The target is a bacterial CoA-binding domain-containing protein.

Target sequence: MDIAKLLTTYKHIAIVGISEKPDRASHAVARYLIHAGYTIYPVNPTLSSVLGLECWPSLSDIPAEKRERIEIVNIFRKPQDVPPVVDEAIAIGAKTIWMQLGITNEAAAEKARKAGLDVVQNRCISVEHMHLVS

Starting nanobody, numbered sequentially like the target: EVQLQESGGGLVQAGGSLRLSCAASGSIDDAFLIGWYRQAPGKQREVVAVIIGEDLINYVDSVKGRFTISRDNAKNTVYLQMNSLKPEDTAVYYCNVLDLETMKPSEWGKGTLVTVSS

Predicted structure:
Amino acid sequence: MDIAKLLTTYKHIAIVGISEKPDRASHAVARYLIHAGYTIYPVNPTLSSVLGLECWPSLSDIPAEKRERIEIVNIFRKPQDVPPVVDEAIAIGAKTIWMQLGITNEAAAEKARKAGLDVVQNRCISVEHMHLVS
Amino acid sequence: EVQLQESGGGLVQAGGSLRLSCAASGSIDDAFLIGWYRQAPGKQREVVAVIIGEDLINYVDSVKGRFTISRDNAKNTVYLQMNSLKPEDTAVYYCNVLDLETMKPSEWGKGTLVTVSS
């Protein structure tokens, strides 16, 4: 499924590795997506809240009725730390793995594809969304 | 609302260099996304280079190693240094910023034309 179709089809996005610092890309991307009308599920084990939203330690820790809605798992993690997030995304039934700009892990991507997920690597979700509405 | 003015384009032979400037009407210290974009005749506008927050800089594959995006917050200016130019880099170049305060992108300016002759 192409990027334009992913962003118009899905509305529920987990942001794994979100920062509470306003000038970090993970924080700013989340703010953009909220403004664009997406439902955001923040994930960071060091935070209890961010952007006025409850923040969860992991995808698995999100209550079942919320995590079953998650469609895109957006990953702000070092490449070597991507595989555990992909494993959780598969386990909760997500539809898409989105590795942010500068982040790739081909082994994890292949695992997600074999499990039937769409995979985007090395792309900023906010930039791709801006292209759709501009 | 930040307004942007692009400059520095022109005609250059392949292999040459240009430095594009983007002057902002206000502070860009807190700009979430600072980007250079280009639009060739008959094509859609595409991203060239971006700075996201304070910690991400990236380029479209076709310009990696040749183009450098930078910012000078004291002058409210964004730059695109373009080296080893190729005819396929011919386009109107635009800058844009997304402000964290407003969460709105700047209006697109008129851009600056870069023509690379073979």

All structures and binding effects here are predicted from modelled interfaces, not measured.

From what the model says, G53N+D55W likely diminishes binding. In the binder's CDR2, G53 grazes target D23 and A25, while D55 forms a salt bridge with target R24 and a hydrogen bond to the A25 backbone. The mutant has no reliable pose. Lost charge or added bulk could be responsible, and the parent stays.

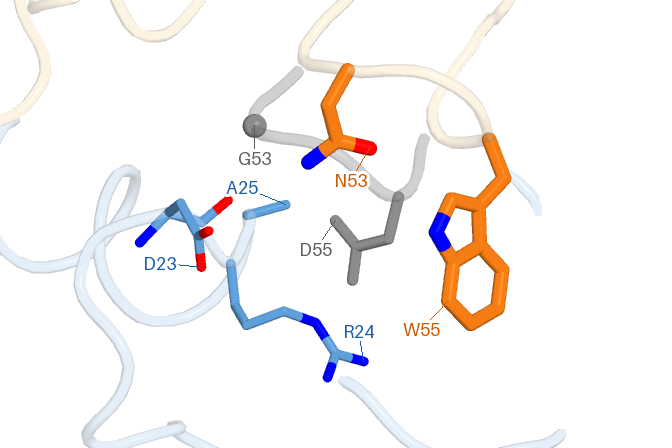
G53N+D55W on the parent's pose near target D23, R24 and A25, with old side chains gray, new ones orange and target residues blue. Only one of the repeated predictions is pictured each time, with dashes for its possible hydrogen bonds; a bond that most other predictions lack is treated as absent in the text.

With F32M+M103Y, the binder is predicted to hold the target more loosely. Its F32, in CDR1, rests against target A28, V29, Y32 and S126, and M103, in CDR3, against target R31, Y32 and H35. Both swaps reshape the surface facing one helix, but without a dependable pose neither can be singled out.

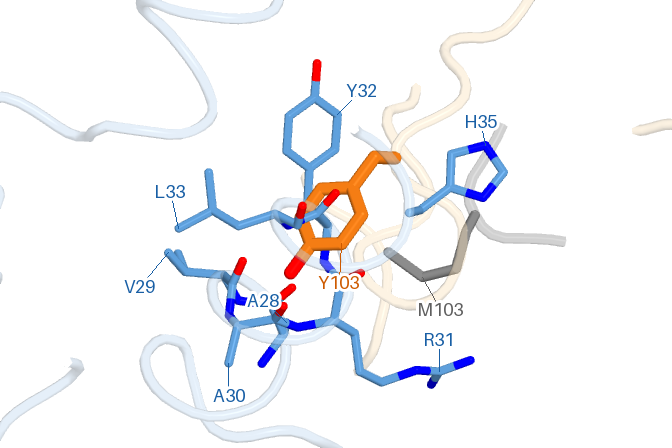
M103Y on the parent's pose beside target R31, Y32 and H35.

For this binder, F32R+G53K+L56V is expected to hinder binding. Arginine brings charge into the largely nonpolar site of binder F32, lysine adds length and charge near target A25, and valine shortens the CDR2 leucine that touches A25. Any of these might disturb the fit, and no convincing complex emerges.

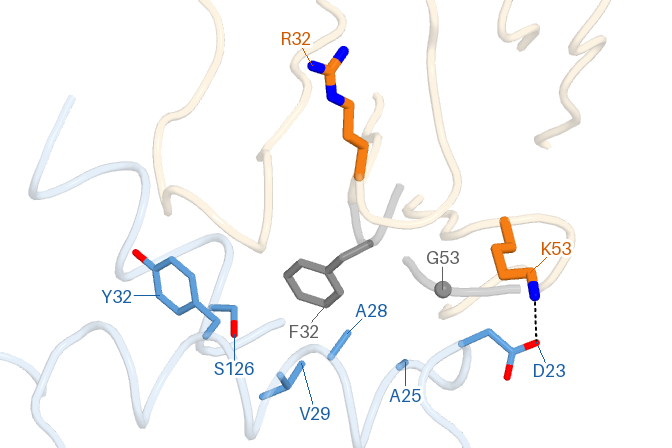
F32R+G53K with target D23, A25, A28, V29, Y32 and S126.

The next change is D55F alone, and the predicted outcome is a decline. Phenylalanine can supply neither a salt bridge to target R24 nor a side-chain hydrogen bond to the A25 backbone, and the pose becomes uncertain. This single swap suggests that a large hydrophobic ring suits the polar loop poorly.

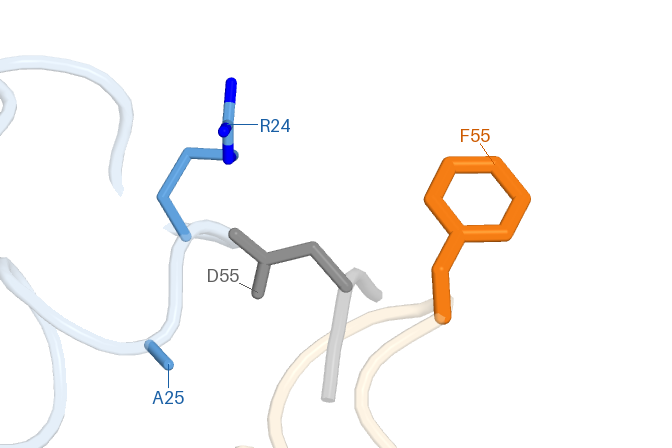
D55F on the parent's pose beside target R24 and A25.

In the model, G53A+N58Y seems to help. Binder A53 rests on target A25, which glycine only brushed. Also in CDR2, Y58 gives up asparagine's hydrogen bond to target N122 but keeps contact with L101 and reaches V127. Binder I52 shifts from A25 to V127. Broader nonpolar contact plausibly explains the gain, though the credit cannot be divided. This mutant becomes the parent.

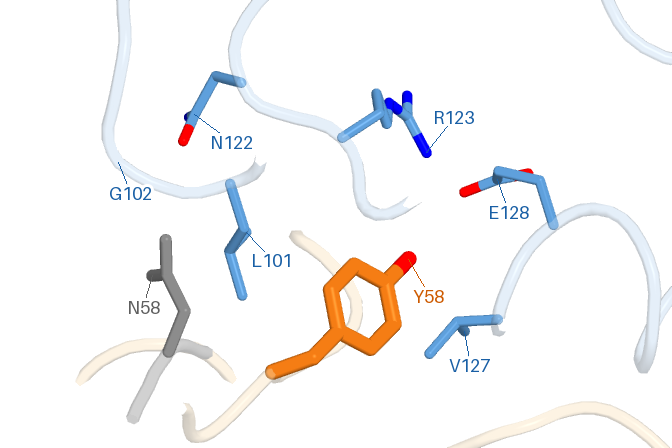
N58Y with target L101, N122 and V127.

The model indicates that L98S+E101D likely weakens binding. In CDR3, serine removes the leucine that leans on target Y32, and aspartate shortens a glutamate that only skims target R31. Losing the hydrophobic contact is a reasonable suspect, but no trustworthy pose is available to check.

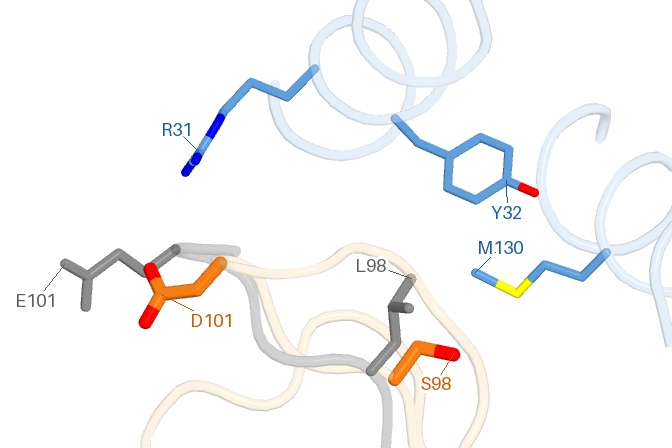
L98S+E101D with target R31, Y32 and M130.

As for Y58N+M103L, the computed binding is looser. The first swap removes the ring just placed against target L101 and V127. The second sets a branched side chain where flexible methionine met target R31, Y32 and H35. The binder fails to settle convincingly, and the parent keeps Y58.

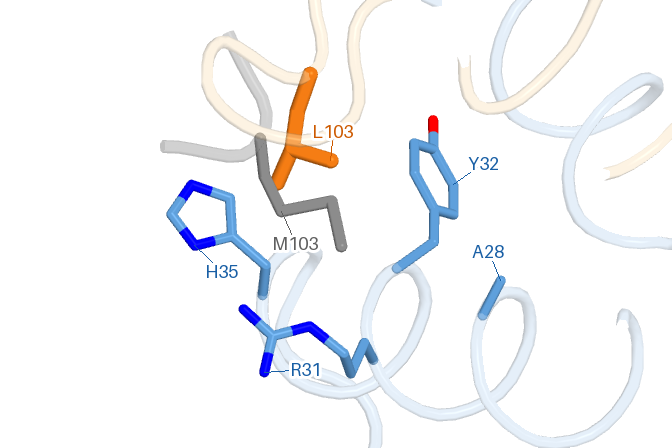
M103L with target A28, R31, Y32 and H35.

For this binder, E54R+D55T is predicted to be roughly binding-neutral. In the parent, CDR2 residue E54 makes a backbone hydrogen bond with target D23 but brings two negative charges together, while D55 engages target R24 and A25. Neither replacement keeps a steady contact, and binder L56 loses A25. Relief of repulsion may offset these losses, and the salt bridge appears dispensable here. The parent is retained.

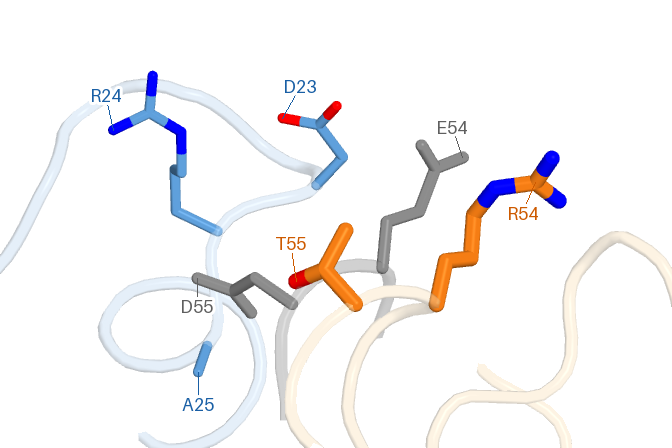
E54R+D55T with target D23, R24 and A25.

The binder next receives E54S+L98F+P105R, and the predicted outcome is a large improvement. S54 keeps the backbone pairing with target D23, adds a hydrogen bond to its backbone and removes the like charge. F98 spans target Y32 and M130, whereas leucine reached only Y32. CDR3 position 105 makes no lasting contact before or after. Binder L100 gains target Y32 and binder E101 forms a salt bridge with R31, although binder V47 loses H131 and M103 loses R31. Better polar matching and a broader ring may both contribute. All three swaps carry forward.

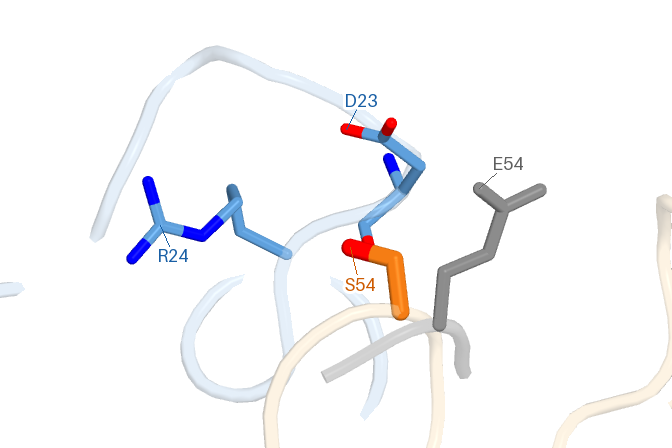
E54S with target D23 and R24.

In the prediction, F32Y+F98V seems to hurt badly. The binder's new tyrosine keeps target A28, V29 and Y32, adds M130 and hydrogen-bonds to S126. However, V98 touches only M130, and binder L100 also loses target Y32. Uncovering that aromatic residue may cost more than the hydrogen bond returns.

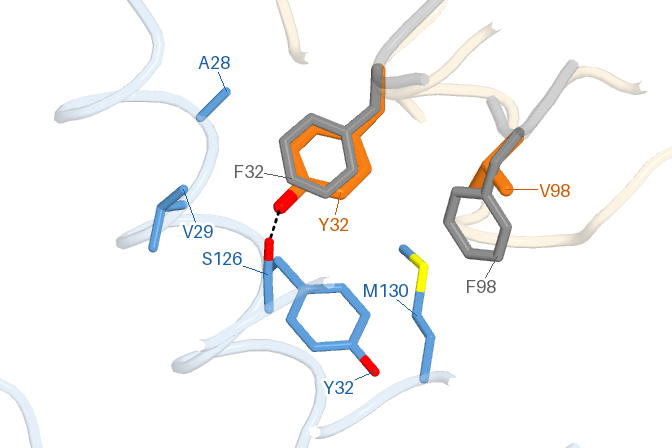
F32Y+F98V with target A28, V29, Y32, S126 and M130.

According to the model, L33G+A53G+S54Y likely reduces binding. Glycine erases the contacts of CDR1 residue L33 with target V127 and M130, and G53 no longer rests on A25. Y54 touches target D23 without the former hydrogen bonds, and the salt bridge to R31 disappears. New contacts with target H35, V133 and S134 apparently do not compensate.

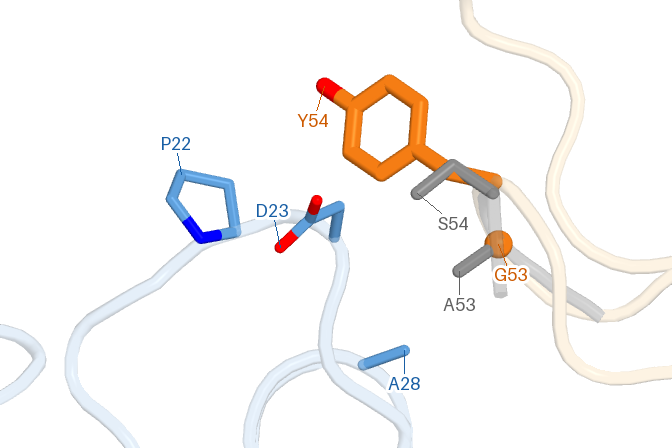
A53G+S54Y near target P22, D23 and A28, with the old binder laid onto the new pose.

With M103G, the binder is predicted to grip the target more tightly. Methionine lay against target Y32 and H35, whereas glycine hardly reaches H35. The interface rearranges: binder D30 meets target D23, L33 gains target Y32 and framework V47 regains H131, while binder F32 loses target A28, Y32 and S126. These exchanges do not clearly explain the gain, but glycine may let CDR3 settle more comfortably. This is the new parent.

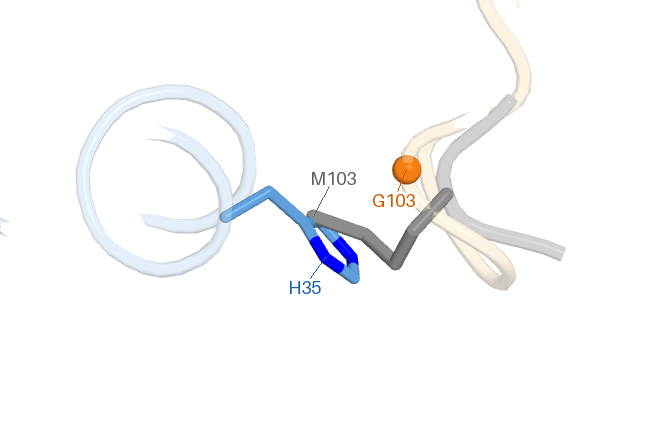
M103G near target H35, with the old binder laid onto the new pose.

For this binder, D55L+Y58R+L100I is expected to hinder binding severely. Leucine removes the polar group at the target A25 backbone, and arginine places charge against target L101 and V127. Isoleucine moves the branch point of a CDR3 side chain fitted against target A28, R31 and Y32. No credible pose results, so the costs cannot be separated.

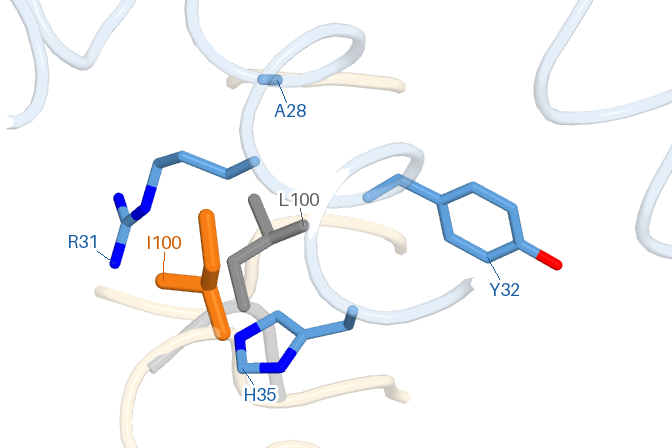
L100I on the parent's pose beside target A28, R31, Y32 and H35.

Another change, F98E+T102L, gives a steep predicted decline. Glutamate replaces the ring on target Y32 with a charge, and leucine enlarges a CDR3 residue that only brushes target H35. The model cannot place this mutant with confidence, but the result agrees with earlier hints that binder position 98 favors a large hydrophobic group.

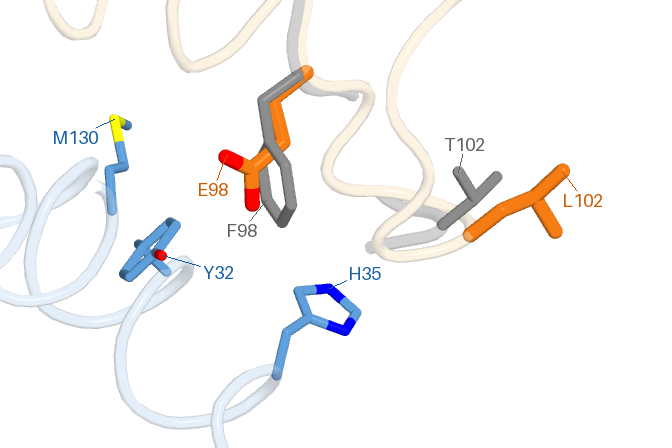
F98E+T102L on the parent's pose beside target Y32, H35 and M130.

As modelled, A53K+L56M seems to hurt considerably. K53 keeps alanine's contacts with target R24 and A25 and extends to D23 and A28. M56 keeps target A25 and L101, trading Q100 for F76 and C124. Binder F32 regains contacts, while those acquired with M103G vanish. The longer side chains touch more of the target, but may push the binder out of its preferred seat.

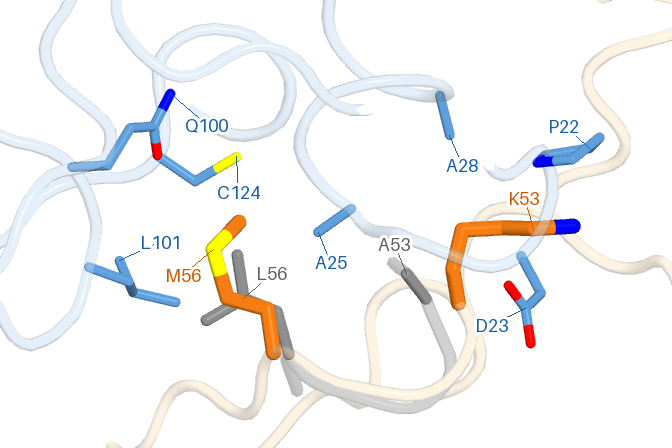
A53K+L56M with target D23, A25, A28, Q100, L101 and C124.

From the model, I52Y+D55S likely diminishes binding sharply. In CDR2, isoleucine sits against target A25, C124 and V127. Tyrosine leaves that patch for D23 and A28 and hydrogen-bonds to the P22 backbone. S55 bonds to the target D23 and A25 backbones but loses R24. Binder A53 loses its contacts, and the framework picks up target M130 and S134. The new hydrogen bonds appear a poor exchange for the nonpolar fit.

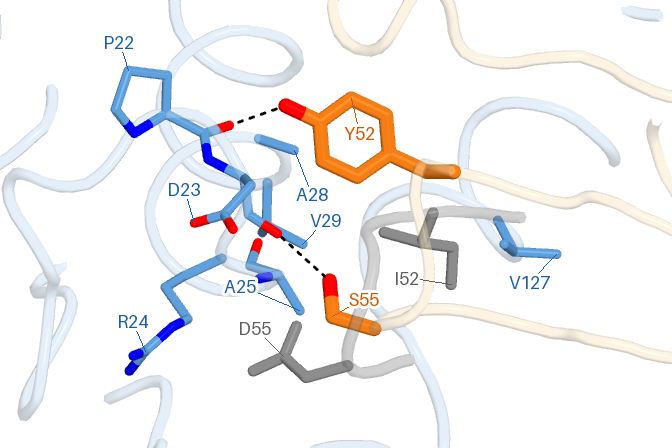
I52Y+D55S with target P22, D23, R24, A25, A28 and V127.

With E101W, predicted binding is looser. The parent's E101 makes a backbone hydrogen bond with target H35. Tryptophan loses it and only skims R31 and H35, while binder L56 loses target Q100. The bulky ring probably shifts CDR3 without finding a surface to cover.

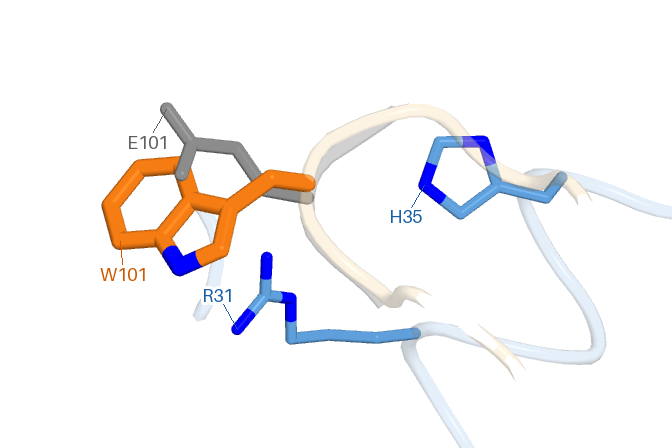
E101W with target R31 and H35.

The best design is therefore the parent established by M103G. It carries G53A+E54S+N58Y+L98F+M103G+P105R, has a confidently modelled interface and is predicted to bind far better than the start.

Final sequence: EVQLQESGGGLVQAGGSLRLSCAASGSIDDAFLIGWYRQAPGKQREVVAVIIASDLIYYVDSVKGRFTISRDNAKNTVYLQMNSLKPEDTAVYYCNVFDLETGKRSEWGKGTLVTVSS

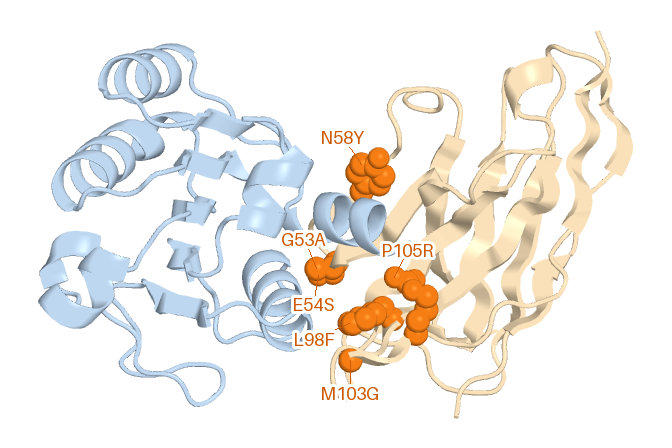
The final complex, with the target pale blue, the binder pale orange and side chains that differ from the start as orange spheres.

The predictions favor a binder that covers two nonpolar regions of this target. At the helix bearing target A28 and Y32, they favor an aromatic F98 and leucine at binder position 100, with L33 spanning target Y32 and M130. Across target A25, L101, C124 and V127, they favor aliphatic I52 and L56 alongside aromatic Y58. At the target's D23 and R24 loop, small or polar side chains fare best: alanine at binder position 53, uncharged serine at 54 and a hydrogen-bonding residue such as aspartate at 55. Near target H35, they favor keeping E101 and placing glycine at 103.

The predictions disfavor large hydrophobic groups at binder positions 55 and 101. Less certainly, because these swaps come in combinations, they disfavor lysine at 53, tyrosine at 52, small or charged residues at 98 and loss of the ring at 58. Extra contacts or hydrogen bonds are not expected to help when they displace the nonpolar fit.